User: What is the target, and where does the binder sit on it?

Reply: The target is a nitroreductase from Actinomycetes, possibly just one domain of it. The site combines exposed strands with nearby loops and helices, offering hydrophobic patches, open backbone groups and charged side chains.

User: This is the target sequence: MRAPIGLYRAGLGFVFGRRLMMLEHTGRSSGESRYVVLEVVSSPNPNEVVIASALGRRAQWLRNLVAEPRCHVSIGLRRRVPASAEVLEPAEATAYLAAYQVQHPRVWKELNALMTSLHDENPDYEIPLVRITLRQEAALSNL

And this is the starting design, a 63-residue minibinder: MTLPEALERYLEEPTEETRKTLKKVAREVLKEVSEEEIQERVALAFPGPKAVIASEILSDVLD

Structure prediction before any mutation:
Amino acid sequence: MRAPIGLYRAGLGFVFGRRLMMLEHTGRSSGESRYVVLEVVSSPNPNEVVIASALGRRAQWLRNLVAEPRCHVSIGLRRRVPASAEVLEPAEATAYLAAYQVQHPRVWKELNALMTSLHDENPDYEIPLVRITLRQEAALSNL
Amino acid sequence: MTLPEALERYLEEPTEETRKTLKKVAREVLKEVSEEEIQERVALAFPGPKAVIASEILSDVLD
């Protein structure tokens, strides 16, 4: 039995009505591993997650993924699963965001308010979405 | 000042000064614990959507 270090590490993130993942990616200048926790906008199957950048296209993790798409994902009970990233075309991103707003209207309202506050000098900023494809089945780690 | 306090200040008033303070506090914590653990702690310290925003901001200032 492993220690419950955090609720999302133990697969309990859904208890808060949200699904989060940890992205491990490569710093484009340093070459070192970097880490960020991101909202899962959609997961149409166990090996695919769609995530969004609240800081827009200037987010450093996004720029790092553009430079090196290979990454690792920790989500639920799966840890450091090898994965690759692909930035979605604008039309597809719009569709995922529209669905997300319908499915999670209160969460969306709060996220949008915070994002607007951070981008108040650019009210037309875009929210880029990224598809992350995991190379491993959604098998549970029973450690 | 704790890292969650520095993040909260930046979220309330996103200025160059609050960003600089956040970066300094985050780098001090990084001397003792890994970025992976810091990100886990930050994600748990904030409710709901704020956790995601705080994590992205933290990652951005450390890059």
């Amino acid at each position: 039995m492993r220690a419950p270090i955090g609720l999302y590490r133990a697969g309990l993130g859904f208890v808060f009505g949200r699904r989060l993942m940890m992205l491990e990616h490569t710093g484009r200048s340093s070459g070192e591993s970097r880490y960020v926790v991101l909202e899962v906008v959609s997961s149409p199957n166990p090996n695919e997650v769609v995530i969004a950048s609240a800081l827009g296209r200037r987010a450093q993790w996004l720029r790092n993924l553009v430079a090196e798409p290979r990454c690792h994902v920790s989500i639920g009970l799966r840890r450091r699963v090898p994965a690759s990233a692909e930035v979605l075309e604008p039309a597809e991103a719009t569709a995922y965001l529209a669905a997300y707003q319908v499915q999670h209207p209160r969460v969306w309202k709060e996220l949008n308010a915070l994002m607007t506050s951070l981008h108040d000098e650019n009210p037309d900023y875009e929210i880029p979405l990224v598809r992350i494809t995991l190379r491993q089945e959604a098998a549970l780690s029973n450690l | 000042m704790t890292l969650p306090e520095a993040l909260e200040r930046y979220l309330e008033e996103p200025t160059e000064e609050t960003r600089k303070t956040l970066k300094k506090v985050a780098r001090e914590v990084l001397k003792e614990v890994s970025e992976e653990e810091i990100q886990e702690r930050v994600a748990l310290a904030f409710p709901g959507p704020k956790a995601v925003i705080a994590s992205e901001i933290l990652s951005d200032v450390l890059d």

How should I read the results?

Reply: All structures and outcomes here are computed, and none is measured in an experiment. Each mutant is made from the best design so far and compared with it.

User: Is the target predicted to be bound less tightly after Gly48→Asn in the binder?

Reply: No, about equally tightly. Gly48, in a binder loop, only grazes the target's Arg18. Asn rests against that arginine and hydrogen-bonds to the target's Glu39, while binder Leu44 picks up target Phe16. The added contacts bring no clear benefit, so the starting design stays.

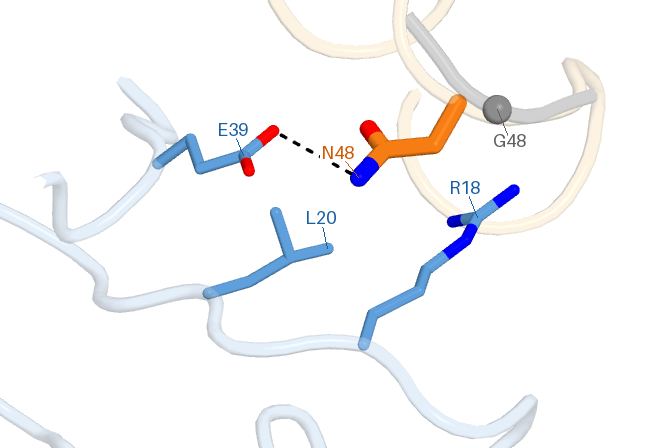
Gly48→Asn near target Arg18, Leu20 and Glu39, with the old side chain in gray, the new one in orange and target residues in blue. Throughout, dashed lines are the polar contacts of just the one model drawn; the text goes by what most predictions agree on, which may be fewer bonds.

User: Does Glu36→Leu compromise predicted binding?

Reply: No, it matches the starting design and is not kept. Glu36, on the binder's third helix, lies against target Tyr35, and Leu reaches Met22 as well. However, binder Glu40 loses Met22 and binder Gln39 loses target Val36, so the changes may cancel.

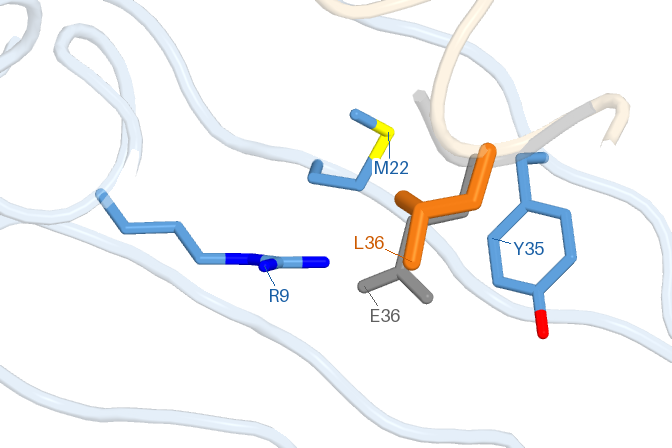
Glu36→Leu with target Arg9, Met22 and Tyr35.

User: My colleague thinks Ser59→Asn binds more poorly. Do the predictions agree?

Reply: No, it is predicted to bind more strongly and becomes the best design so far. On the binder's fourth helix, Asn keeps the serine's backbone hydrogen bond to target Arg34 and its contact with Val36. The gains are elsewhere: binder Leu44, Ile57 and Asp60 meet target Phe16, Leu55 and Ala59, respectively. The binder may settle more snugly, but the residue's own contacts do not explain the improvement.

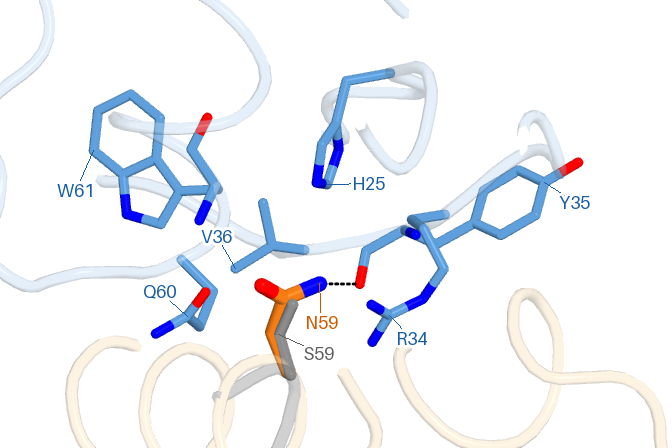
Ser59→Asn among target Arg34, Tyr35, Val36 and Trp61.

User: Where does Ile53→Val land relative to this new best design?

Reply: On par in the predictions, so it is not adopted. Ile53, on the fourth helix, nestles among target Ala54, Leu111 and Leu114. The shorter Val keeps only Leu114, which suggests that this hydrophobic patch need not be completely filled.

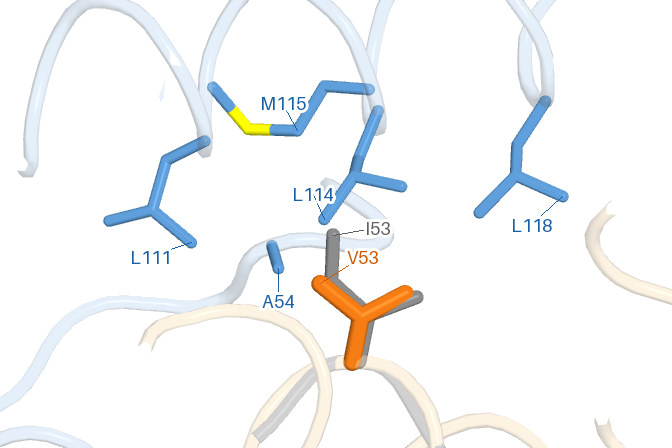
Ile53→Val with target Ala54, Leu111 and Leu114.

User: Is the target expected to be bound less tightly after Glu35→Lys + Glu40→Ser?

Reply: Yes, less tightly, and the pair is dropped. Both sit on the third helix. Glu35 forms a salt bridge with target Arg34, whereas Lys pairs with target Glu32 but brings a positive charge close to that arginine. Glu40 touches target Tyr8 and hydrogen-bonds to the Arg9 backbone, while Ser merely brushes Met22. Binder Asp63 also loses its salt bridge with target Arg28. Repulsion is a plausible cause, but the two edits cannot be separated.

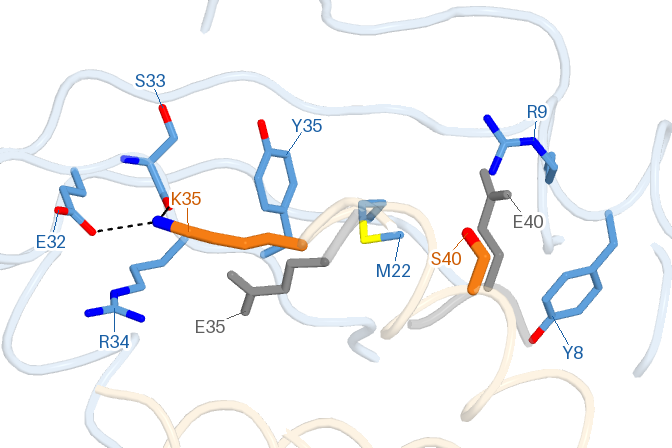
Glu35→Lys + Glu40→Ser with target Tyr8, Arg9, Glu32 and Arg34.

User: Does Glu56→Gln compromise binding in the model?

Reply: No, it matches the best design so far, which stays. Glu56, midway along the fourth helix, tucks against target Leu38 and Leu55 and hydrogen-bonds to Ser53, Trp61 and the Ala54 backbone. Gln keeps the Trp61 and Ala54 bonds and trades Ser53 for the Ala52 backbone. The negative charge appears dispensable.

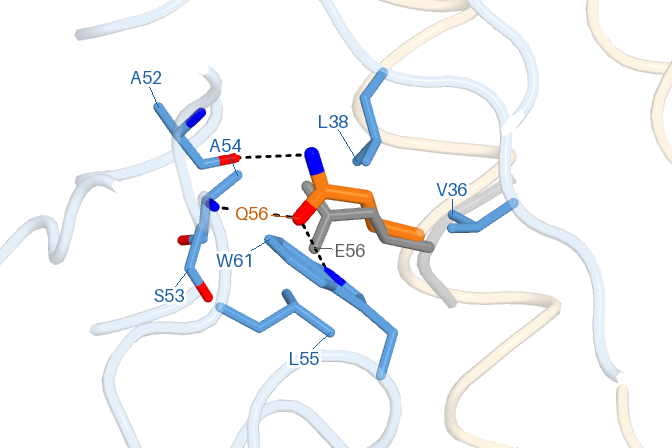
Glu56→Gln with target Ala52, Ser53, Ala54 and Trp61.

User: Is my colleague right to expect poorer binding from Pro49→Arg?

Reply: Yes, the predictions side with your colleague, and the edit is discarded. Pro49, at the start of the fourth helix, fits against Val107, Glu110 and Leu111 on a target helix. Arg gives up that fit for a salt bridge with Glu110, and binder Leu44 loses target Phe16. An exposed ion pair is probably a poor substitute for a compact ring that covers nonpolar surface and suits a helix's first turn.

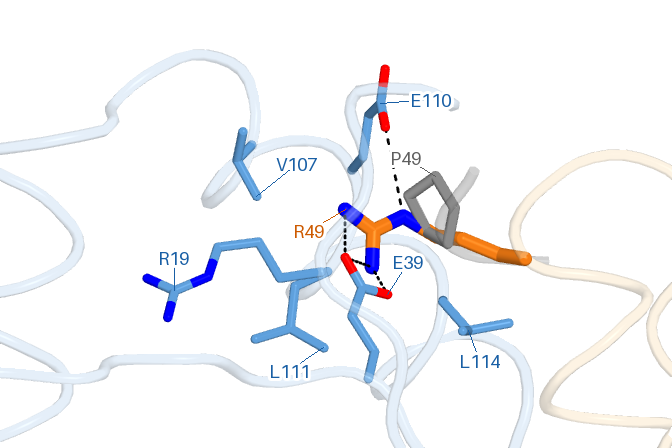
Pro49→Arg with target Val107, Glu110 and Leu111.

User: Where does Glu56→Gln + Asp60→Ala land?

Reply: Below the best design so far in predicted binding, so it is set aside. Gln56 still bonds to target Trp61 and the Ala54 backbone. Asp60, one helical turn along, touches target Leu55 and Ala59 and hydrogen-bonds to the Gln60 backbone, whereas Ala makes no lasting contact. The salt bridge from binder Asp63 to target Arg28 also goes. Since Glu56→Gln alone is tolerated, losing Asp60 is the likely cause, at least in this combination.

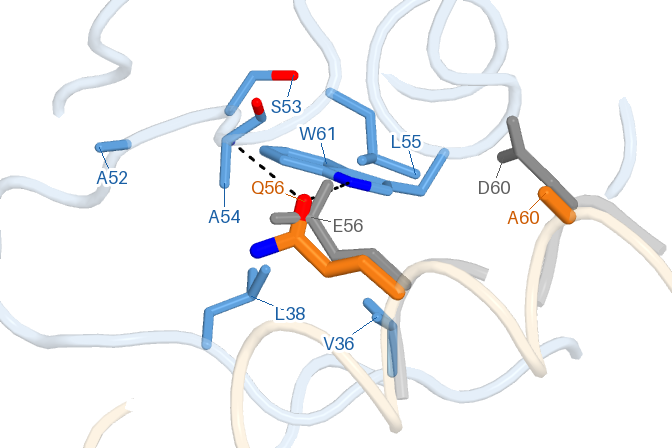
Glu56→Gln + Asp60→Ala with target Ala54, Leu55 and Trp61.

User: Is the target modelled as less tightly bound after Glu40→Ala + Leu44→Glu?

Reply: No, about equally tightly, and neither edit is kept. Ala40 still touches target Tyr8 but lacks the bond to the Arg9 backbone. Position 44, further along the third helix, exchanges target Phe16 for Gly6. This edge of the interface seems forgiving, although one edit could be masking the other.

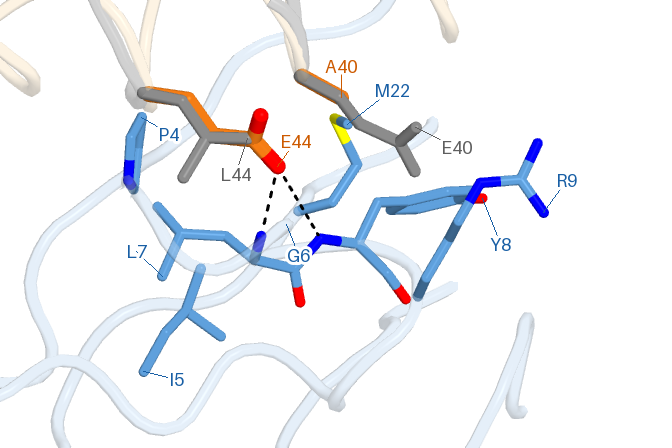
Glu40→Ala + Leu44→Glu with target Gly6, Tyr8 and Arg9.

User: Does Glu56→Pro compromise computed binding?

Reply: No, it matches the best design so far without replacing it. Pro touches target Val36 and Leu55 but loses the glutamate's hydrogen bonds to Ser53, Ala54 and Trp61. Proline also tends to strain the middle of a helix. The contacts do not explain the tolerance, but those bonds appear less essential than they look.

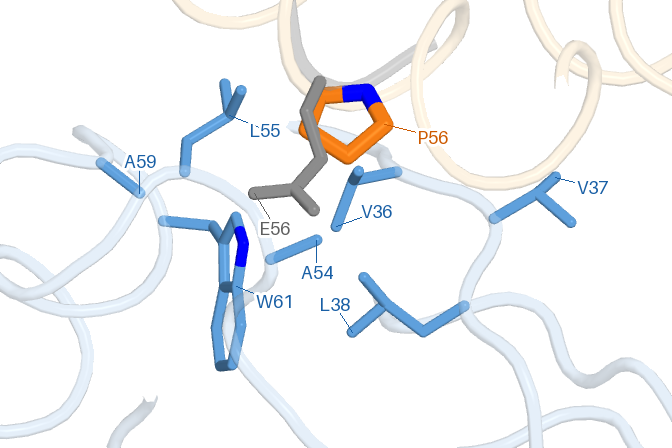
Glu56→Pro with target Val36, Ala54, Leu55 and Trp61.

User: My colleague thinks Glu56→Lys + Asp60→Glu binds more poorly. What is your opinion?

Reply: It is predicted to bind far more poorly and is rejected. The original residues engage the target from Ser53 to Trp61, but the mutant cannot be placed reliably, so its contacts are unknown. Lys may suit a pocket of hydrogen-bond donors badly, and the longer Glu may miss the Gln60 backbone. Neither edit can be blamed individually.

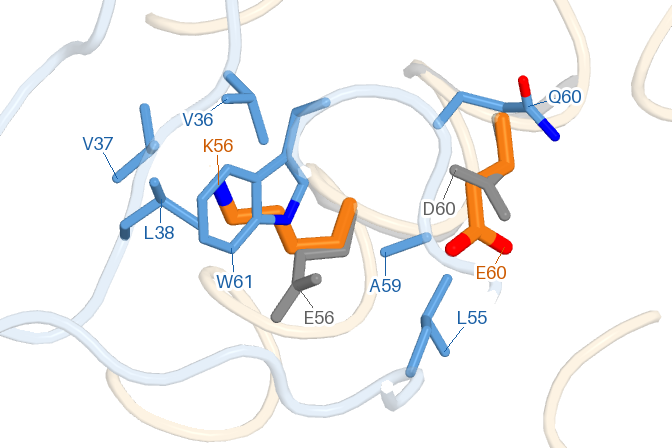
Glu56→Lys + Asp60→Glu laid onto the earlier design's pose, with target Leu55, Ala59, Gln60 and Trp61.

User: Where does Thr18→Arg + Val52→Ser land?

Reply: Above the best design so far in the predictions, so both edits are carried forward with Asn59. Position 18, on the binder's second helix, has no persistent target contact before or after. On the fourth helix, Ser52 touches target Leu38 and Glu39, just as Val does. A small polar group may be more comfortable beside that glutamate, or Arg18 may help indirectly. The contacts do not explain the gain, and neither edit can take sole credit.

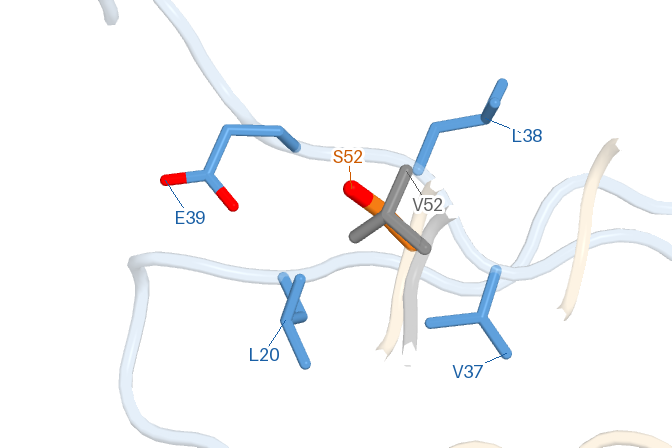
Val52→Ser with target Leu20, Val37, Leu38 and Glu39.

User: Compared with that design, is the target predicted to be bound less tightly after Ala43→Leu + Leu62→Thr?

Reply: Yes, less tightly, so both are left out. Ala43, on the third helix, faces target Phe16 and Val37, and Leu adds Tyr8. At the end of the fourth helix, Thr62 hydrogen-bonds to target Arg34, which Leu62 only skims. These extra contacts do not account for the decline. Leu43 might crowd the interface, or Thr62 might weaken the binder's helix.

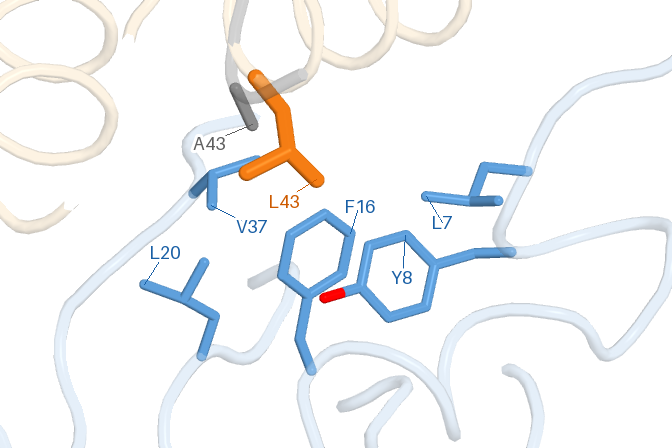
Ala43→Leu with target Tyr8, Phe16 and Val37.

User: Does Ser52→Pro compromise predicted binding?

Reply: No, it matches the best design so far, and Ser stays. Pro keeps the contacts with target Leu38 and Glu39 and adds Leu20. The serine hydroxyl therefore seems unnecessary, and a compact side chain may be enough.

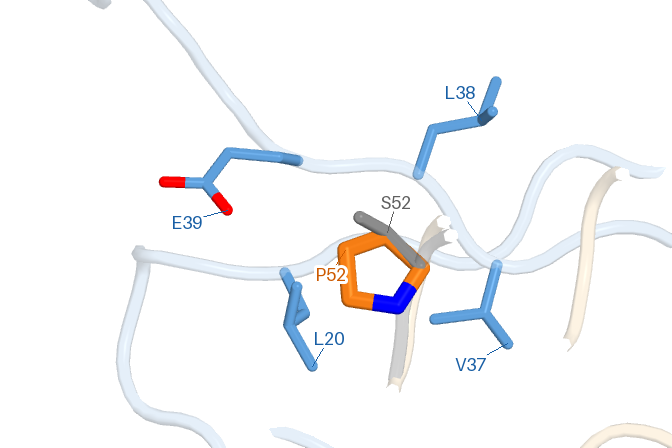
Ser52→Pro with target Leu20, Leu38 and Glu39.

User: Is it true, as my colleague thinks, that Arg41→Glu + Ala51→Tyr binds more poorly?

Reply: Yes, according to the predictions, so the pair is not retained. Position 41, on the third helix, stays clear of the target either way. Ala51, on the fourth, hardly reaches target Leu20, while Tyr lies across Leu20 and Val37 and hydrogen-bonds to Glu39. Binder Ala43, however, loses target Phe16. The ring may disturb the fit, or the charge reversal may unsettle the binder. The contacts cannot decide between them.

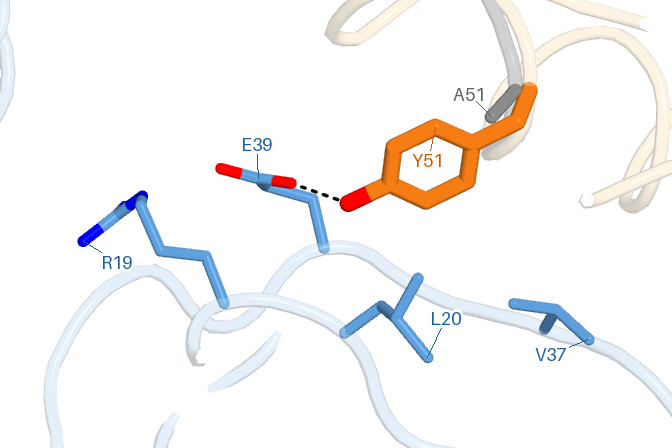
Ala51→Tyr with target Leu20, Val37 and Glu39.

User: Where does Glu36→Asp land?

Reply: On par in predicted binding, so Glu stays. Asp keeps the contact with target Tyr35 and adds a salt bridge to Arg9. With Leu also making little difference, this position seems permissive.

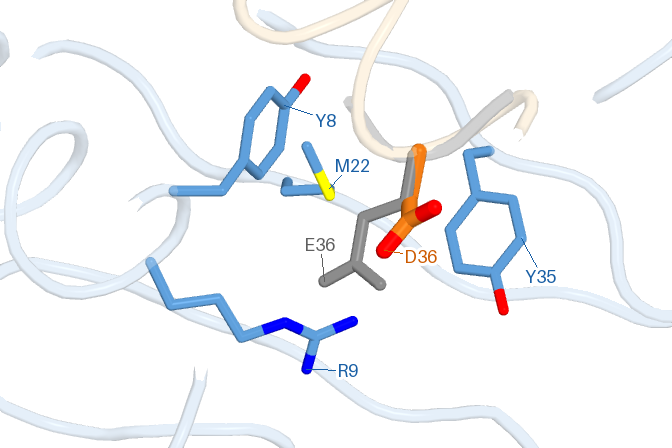
Glu36→Asp with target Arg9 and Tyr35.

User: Is the target expected to be bound less tightly after Glu35→Tyr?

Reply: No, about equally tightly, and the edit is not taken up. Tyr still rests against target Arg34 and Tyr35, but without the salt bridge. Binder Asn59 loses its hydrogen bonds to the target, while binder Ile57 and Asp60 regain target Leu55 and Ala59. The salt bridge looks replaceable, so its loss alone probably does not explain the decline with Glu35→Lys + Glu40→Ser.

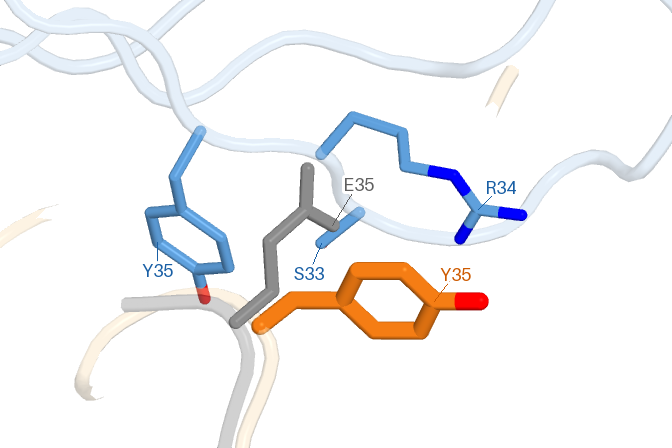
Glu35→Tyr with target Ser33, Arg34 and Tyr35.

User: Which design is best overall?

Reply: The one carrying Thr18→Arg + Val52→Ser + Ser59→Asn. It is predicted to bind far better than the start, and its interface is modelled with confidence. Its sequence is: MTLPEALERYLEEPTEERRKTLKKVAREVLKEVSEEEIQERVALAFPGPKASIASEILNDVLD

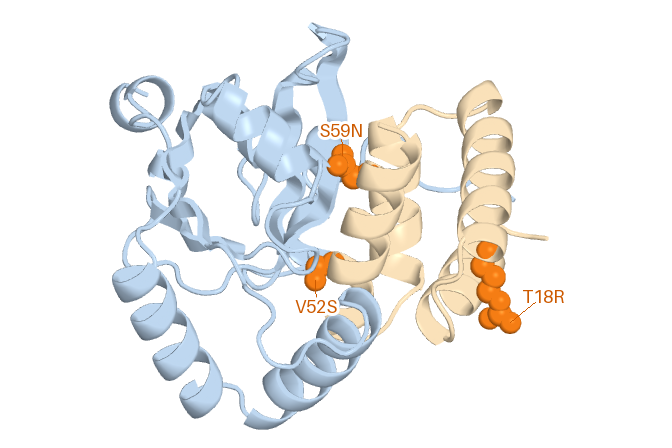
The final complex, with the target in pale blue, the binder in pale orange and side chains that differ from the start as orange spheres.

User: So what does this target want from a binder?

Reply: The predictions favor an interface carried by the binder's third and fourth helices. On the fourth, they favor compact Pro49 against target Val107 and Leu111, Ile or Val at 53 against Leu114, and Ser or Pro at 52. Asp60 appears to matter for its bond to the target's Gln60 backbone. Asn is preferred over Ser at 59, where in the final design it bonds to target Arg34 and the Tyr35 and Trp61 backbones. Position 56 accepts Glu, Gln or even Pro.

Binder Gln39 and Ser55 bond to the target strand's backbone at Tyr35 and Val37, and binder Asp63 pairs with target Arg28 and Arg34, though none of these three binder positions is varied here. Binder positions 35, 36 and 48 allow some freedom.

The predictions disfavor Arg at 49 and, above all, Lys56 together with Glu60. Ala60, Lys35 beside the target's Arg34, and bulkier residues at 43 or 51 also call for caution, although each appears only in a paired edit. An extra hydrogen bond or salt bridge does not by itself promise better predicted binding.